The target was the bacterial large ribosomal subunit protein bL21.

Target sequence: MYAIVESGGKQYKVQEGELFRVELLKSEEGSTLDISDVLAVVDGDNFKFGTPRVEGAKVVCSVLKHDKAKKILVFKYKPKKNYRRKQGHRQPYTLLKVEKIEA

Starting nanobody, numbered sequentially along the chain: QVKLEESGGGSVQAGGSLRLSCAASGHIYRTKISGWFRQVPGKEREGVARIITDFGPTWYADSVRDRFTISQDNAKNTVYLQMNSLKLEDTAIYYCTLVYRSYSSPSEMKEVWGQGTQVTVSS

This is the structural model for those sequences.
């Protein structure tokens, strides 16, 4: 069983027990939060799609830490702009653990 | 306000193919779920196919599995339904749907439906 959820404008495929990184949240490390923006719940052949959300569904998560991703070099190629330009960037994120998918 | 415009419907012989298109216009912040439903007059609407925008997971009703393919072009806010090996029982009004976030309330997800397009399959 897995769910498709939205956090910070991005979508994530999640399963119980999974760790995943989301856009930085304000929740405290060690706390629990519920993601109610559930777009789909898939359990074998049983699909529930949001209209607009899957009603009554939530994903219960533990907030493990807030950190920044490893520094990456970003190459952008555009006509006339950003050609072969390198940028250092570290994206802030929150690491979550999926404790339960309630559907 | 977001509007959906279906096209590509019409008449076709059994075993034939059609491709439906659904273009979304208006102030769409982000699209989330696109789908196709169909309705035979006097009966309830039934889901045909759905797709999640970013990942592309798809769902199909058992009656159309392996014959229909849903896809989308996110740059054009357009969703497609390729219908192959059409059968008489596929005759219906086909509606597209879109779940999206609006600019006016980006924390809310909304659902909109098209006007429908007729598909008629003859022997």
């Amino acid at each position: 069983m897995y769910a498709i959820v939205e956090s910070g404008g991005k979508q994530y495929k999640v399963q119980e027990g999974e760790l995943f990184r989301v856009e930085l949240l304000k929740s405290e490390e060690g706390s629990t939060l519920d993601i109610s923006d559930v777009l789909a719940v898939v359990d074998g052949d049983n699909f529930k799609f949001g209209t607009p959300r899957v009603e009554g569904a939530k994903v219960v998560c533990s907030v493990l830490k807030h950190d920044k991703a490893k520094k990456i070099l970003v190459f952008k190629y555009k006509p006339k702009k950003n050609y072969r330009r390198k940028q250092g960037h570290r994206q802030p994120y929150t690491l979550l653990k999926v404790e339960k998918i309630e559907a | 306000q977001v509007k959906l415009e279906e096209s590509g419907g019409g008449s076709v012989q059994a075993g034939g193919s059609l491709r439906l298109s659904c273009a979304a216009s208006g102030h769409i912040y982000r699209t989330k779920i696109s789908g196709w439903f169909r309705q035979v007059p006097g009966k309830e609407r039934e889901g045909v196919a759905r797709i999640i925008t970013d990942f592309g997971p798809t769902w199909y009703a058992d009656s159309v599995r392996d014959r229909f393919t849903i896809s989308q072009d996110n740059a054009k806010n357009t969703v497609y339904l390729q219908m192959n090996s059409l059968k008489l029982e596929d005759t219906a009004i086909y509606y597209c749907t879109l779940v999206y976030r609006s600019y006016s309330s980006p924390s809310e997800m909304k659902e909109v439906w098209g006007q429908g397009t007729q598909v008629t399959v003859s022997s």

Every structure described here, and every rise, fall or lack of change in binding, was computed rather than measured.

## Candidate 1: K32L

For K32L, in CDR1, the computed verdict was a gain. Lys32 had lain against the target's Glu6 and Leu39, forming a salt bridge with Glu6. Leucine kept only the Leu39 contact, while the binder's Arg30 picked up a bridge to Glu6. The binder probably benefited from meeting a hydrophobic residue with one of its own while still pairing the nearby charge. This candidate became the parent sequence, the best design so far and the basis for further changes.

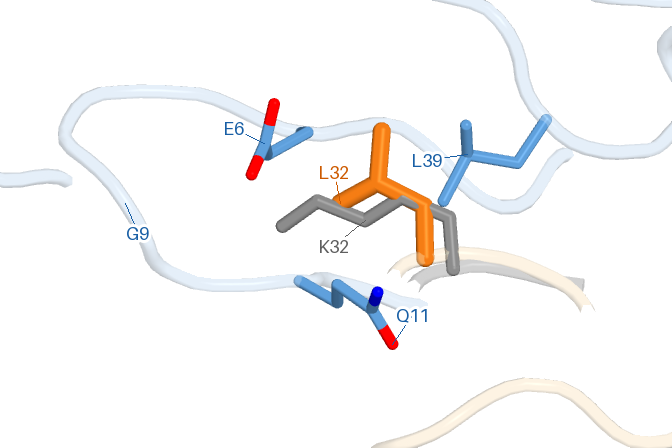
K32L near the target's Glu6 and Leu39, with the old side chain gray, the new one orange and target residues blue. In every panel, a dashed line is a polar contact in that particular model; the text goes by what most predictions agree on, which may be fewer bonds.

## Candidate 2: I33D and R50S

Following I33D in CDR1 and R50S in CDR2, the binder was expected to bind far less tightly than the parent sequence. Ile33 had rested on the target's Leu39 and Gly50, and Arg50 on its Phe49. The new complex could not be modelled reliably. A charge beside a hydrophobic surface or a shortened side chain could each have been costly, and neither was kept.

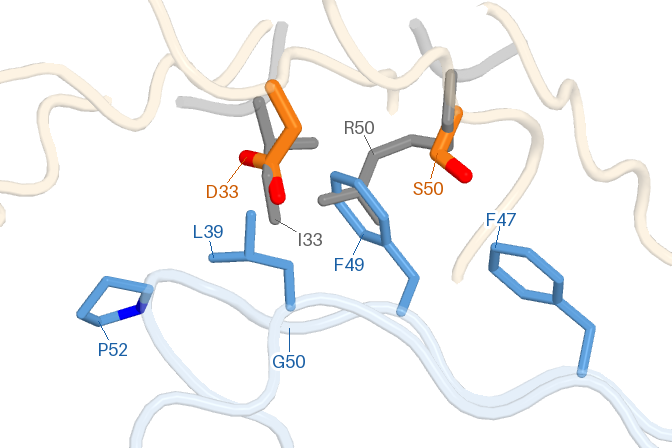
I33D and R50S, with the target's Leu39, Phe49 and Gly50.

## Candidate 3: R50P and R101N

The candidate with R50P and the CDR3 change R101N was predicted to be a much looser binder. Besides Arg50's contact with the target's Phe49, it gave up Arg101, which had formed salt bridges to the target's Glu6 and Asp37. Asparagine has no charge to offer them, and proline may have distorted the backbone, but no dependable pose emerged to tell these effects apart.

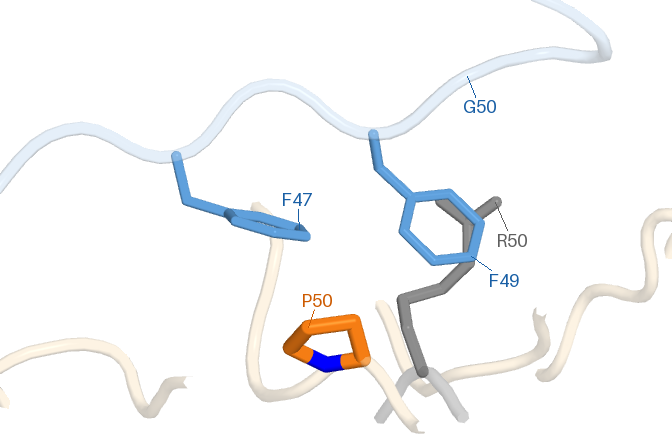
R50P, with the target's Phe47, Phe49 and Gly50.

## Candidate 4: M109L

M109L, in CDR3, was computed to be unfavorable. Met109 had stretched across the target's Asp37, Leu39, Pro52 and Arg53, whereas leucine reached only the last two. Both side chains are hydrophobic, so methionine's length and flexibility seemed to matter, and it stayed.

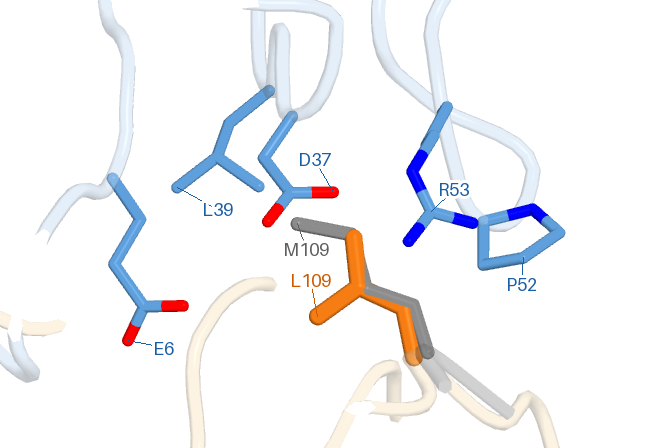
M109L, with the target's Asp37, Leu39, Pro52 and Arg53.

## Candidate 5: T53V

According to the prediction, the CDR2 variant T53V bound worse than the parent sequence. The binder's Thr53 had only grazed the target's Gln11, and valine made no lasting contact. Next door, the binder's Asp54 lost its backbone hydrogen bond to Gln11. Since valine resembles threonine without the hydroxyl, that group may have helped hold the loop in position. Threonine was retained.

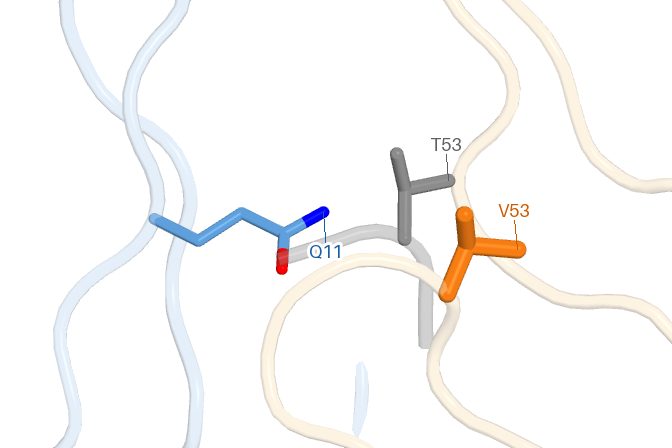
T53V beside the target's Gln11.

## Candidate 6: P57L

The modelled verdict on P57L, also in CDR2, was a gain. Pro57 had made no consistent contact, but leucine settled against the target's Phe47 and Phe49. The binder's Phe55 left the target's Tyr12 and gained a backbone hydrogen bond to Gln11, while Asp54 lost its own. Covering two aromatic rings with a hydrophobic side chain was the likeliest benefit. This became the parent sequence.

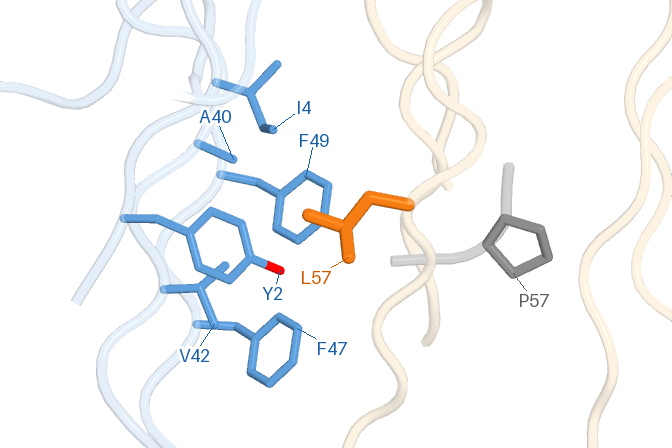
P57L near the target's Phe47 and Phe49, with the old binder laid onto the new pose.

## Candidate 7: F55Y and K110Y

With F55Y in CDR2 and K110Y in CDR3, the binder was expected to hold the target more tightly. Tyr55 kept phenylalanine's contacts with the target's Ile4 and Lys13 and its backbone hydrogen bond to Gln11. Tyr110, like the lysine, only brushed the target's Pro52. Elsewhere in the binder, Asp54 regained its backbone bond to Gln11, and Ile52 lost touch with Ile4. The restored bond may have helped, but neither change could be credited alone. Both entered the parent sequence.

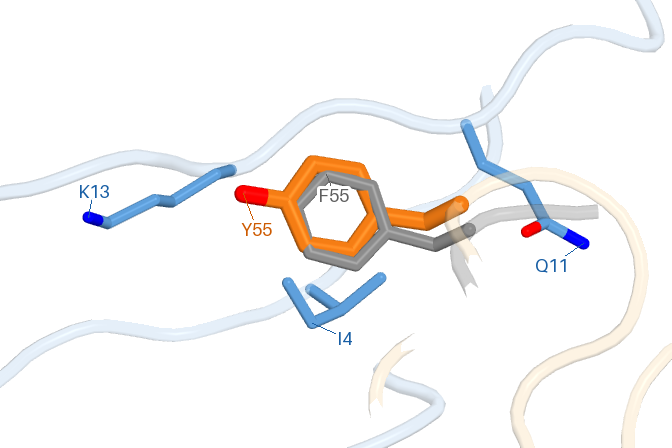
F55Y, with the target's Ile4, Gln11 and Lys13.

## Candidate 8: L57F

L57F was predicted to give a looser binder than the parent sequence. Leucine had covered the target's Phe47 and Phe49. Phenylalanine kept Phe49 but traded Phe47 for Ile4 and Val42, and the binder's Ile52 also reached Ile4. Those new contacts did not pay off, perhaps because the rigid ring fitted less well against the aromatic pair. Leu57 remained.

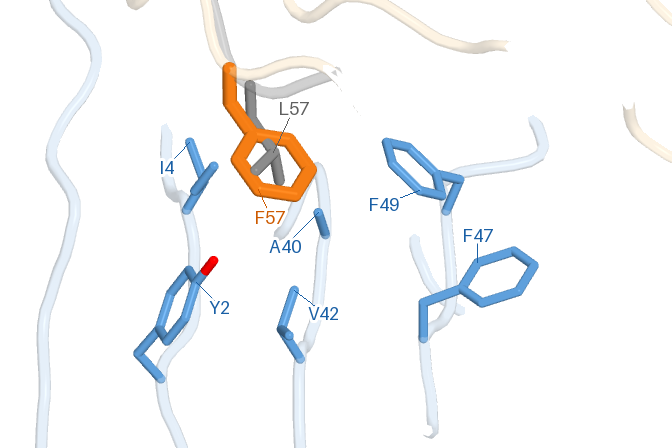
L57F, with the target's Ile4, Val42, Phe47 and Phe49.

## Candidate 9: I33L and Y55T

Together, I33L and Y55T were strongly unfavorable in the model. Leu33 kept the target's Gly50 but shifted from Leu39 to Phe49. Thr55 still met the target's Ile4, but lost tyrosine's Lys13 contact and backbone bond to Gln11. The binder's Leu57 also came off Phe49, although Ile52 gained Ile4. Both the altered branching at 33 and the missing ring at 55 were plausible causes, and the pair was dropped.

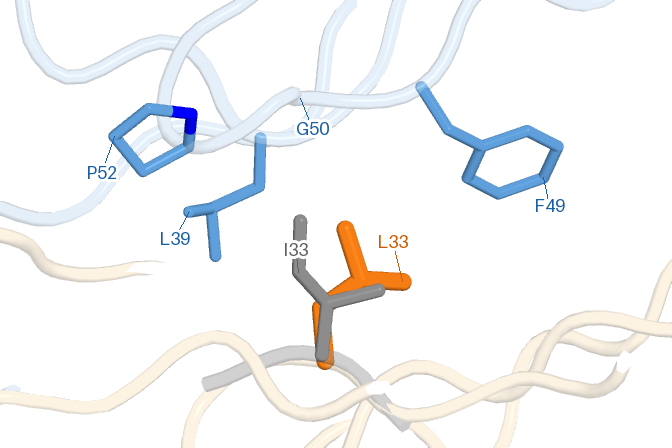
I33L, with the target's Leu39, Phe49 and Gly50.

## Candidate 10: L32F and Y110L

The prediction had the variant with L32F and Y110L binding worse than the parent sequence. Phe32 kept leucine's contact with the target's Leu39 and also pressed against Glu6, which lost its salt bridge to the binder's Arg30. Leu110 stayed at the fringe of the target's Pro52, as tyrosine had. The ring may have crowded out the bridge, though a cost from Y110L could not be excluded. Neither was kept.

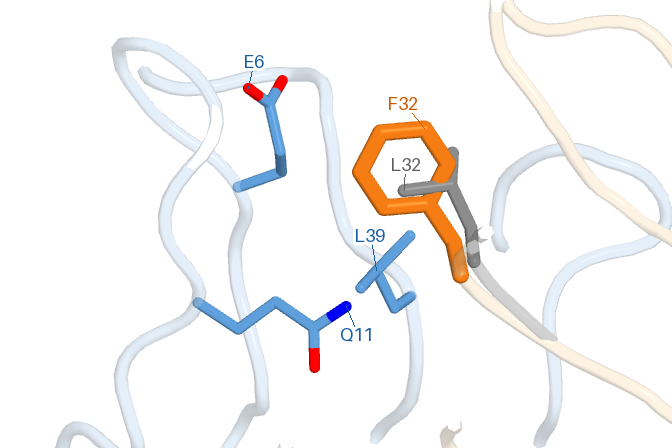
L32F, with the target's Glu6, Gln11 and Leu39.

## Candidate 11: L57E

For L57E, the computed verdict was a large loss. Glutamate abandoned the target's Phe47 and Phe49, instead touching Tyr2 and Ile4, hydrogen bonding to Tyr2 and forming a salt bridge with Lys13. The binder's Tyr55 shifted from Ile4 toward Gln11 and Tyr12, while Ile52 reached Ile4. Polar bonds must compete with water, and these apparently could not repay the loss of leucine's hydrophobic packing. Leu57 was retained.

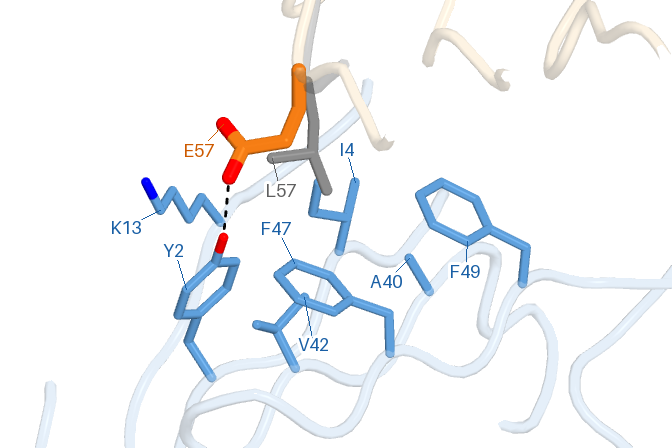
L57E, with the target's Tyr2, Lys13, Phe47 and Phe49.

## Candidate 12: M109F

After M109F, the binder was expected to bind less tightly. Phenylalanine met the same target residues as methionine, namely Asp37, Leu39, Pro52 and Arg53, so the contacts did not explain the decline. Taken with M109L, it suggested that this site suited a slender, flexible chain, and Met109 stayed.

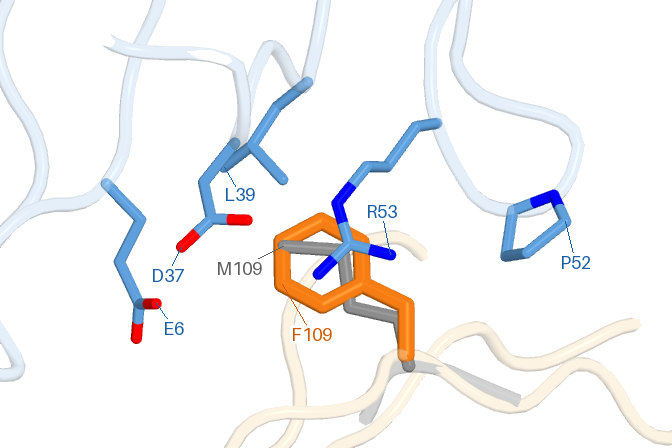
M109F, with the target's Asp37, Leu39, Pro52 and Arg53.

## Candidate 13: I33V

I33V was modelled as a far looser binder than the parent sequence. One methylene smaller than isoleucine, valine kept the target's Leu39 but lost Gly50. The effects spread through the binder: Arg30 lost its hydrogen bond to the target's Gly9 backbone and Leu57 left Phe47, though Ile52 gained Ile4. Ile33 therefore seemed to help seat both CDR1 and CDR2, and it was kept.

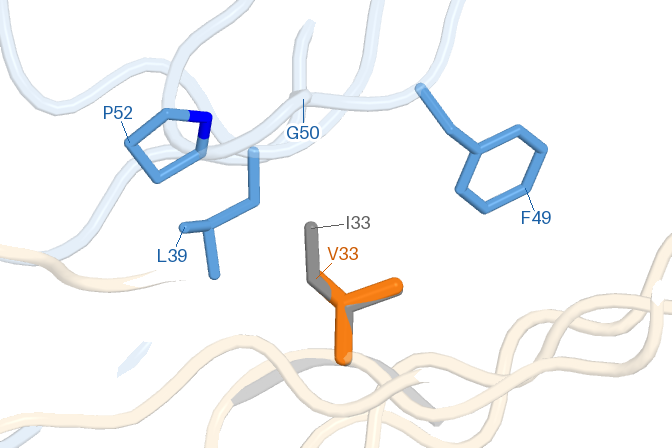
I33V, with the target's Leu39, Phe49 and Gly50.

## Candidate 14: R30N and L32D

The CDR1 pair R30N and L32D was computed to be highly unfavorable. Arg30 had formed a salt bridge with the target's Glu6, lain against Gly9 and hydrogen bonded to its backbone. Asparagine managed only a hydrogen bond to Glu6. Asp32 still touched the target's Leu39 and added a hydrogen bond to Gln11, but placed a negative charge close to Glu6. The pair probably turned attraction into repulsion there, and it was discarded.

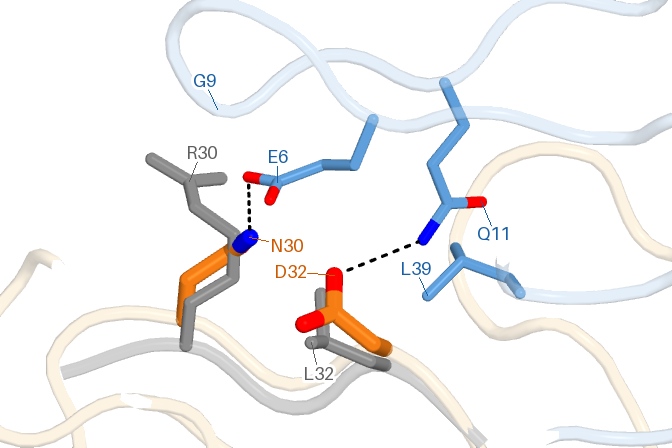
R30N and L32D, with the target's Glu6, Gly9, Gln11 and Leu39.

## Candidate 15: Y110W

According to the prediction, Y110W bound about as well as the parent sequence. Tryptophan, like tyrosine, only skimmed the target's Pro52, so the larger ring apparently found little more to grip. Tyr110 remained.

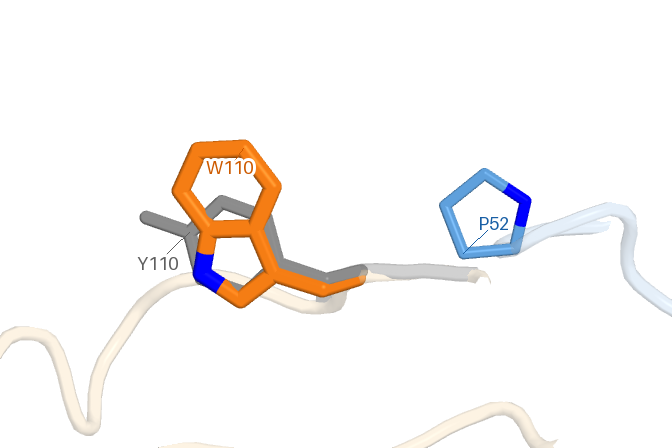
Y110W near the target's Pro52.

## Candidate 16: I33N and R101K

For I33N with R101K, the modelled verdict was a heavy loss. Where Ile33 had nestled against the target's Leu39 and Gly50, polar asparagine made only glancing contact with them and with Pro52. Lys101 preserved both salt bridges, to the target's Glu6 and Asp37, and no longer had arginine's close approach to the like-charged Arg53. This pointed toward position 33, as did I33V, though R101K was never tested alone. Neither change was adopted.

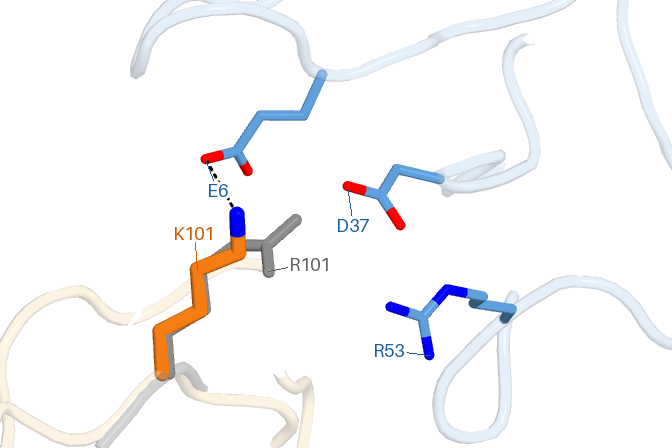
R101K, with the target's Glu6, Asp37 and Arg53.

## The best design

The best design was candidate 7, which carried K32L, F55Y, P57L and K110Y. It was predicted to bind far better than the starting nanobody, with a confidently modelled interface.

Final sequence: QVKLEESGGGSVQAGGSLRLSCAASGHIYRTLISGWFRQVPGKEREGVARIITDYGLTWYADSVRDRFTISQDNAKNTVYLQMNSLKLEDTAIYYCTLVYRSYSSPSEMYEVWGQGTQVTVSS

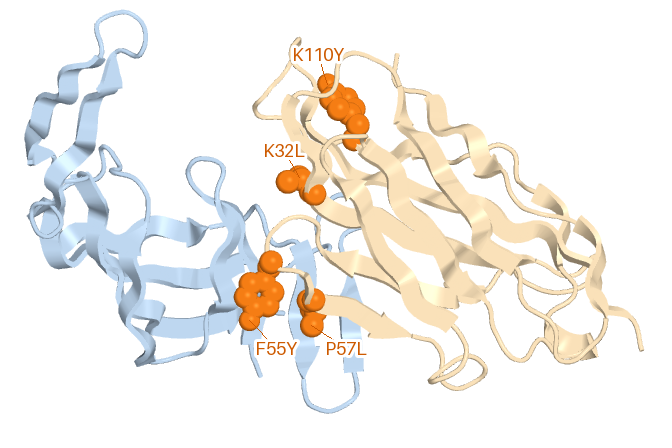
The final complex, with the target pale blue, the binder pale orange and the side chains that differ from the start as orange spheres.

## What the target wanted

The predictions favored well-fitted hydrophobic side chains over the target's strand residues Leu39, Phe47 and Phe49. On the binder, that meant leucine at 32 and 57, isoleucine at 33 and flexible methionine at 109, supported by Ile52, Trp59 and Arg50.

Around that core, the favored design paired the target's Glu6 with Arg30 and Arg101, the latter also serving Asp37. Its CDR2 kept Thr53 and an aromatic residue at 55, with backbone hydrogen bonds from positions 54 and 55 to the target's Gln11. Position 110 was peripheral and accepted tyrosine or tryptophan.

The predictions argued against trimming Ile33, replacing Met109 with a branched or aromatic residue, and putting a ring or an acid at 57. Less directly, they also disfavored polar residues at 33, and bulk or negative charge at 32 beside the target's Glu6.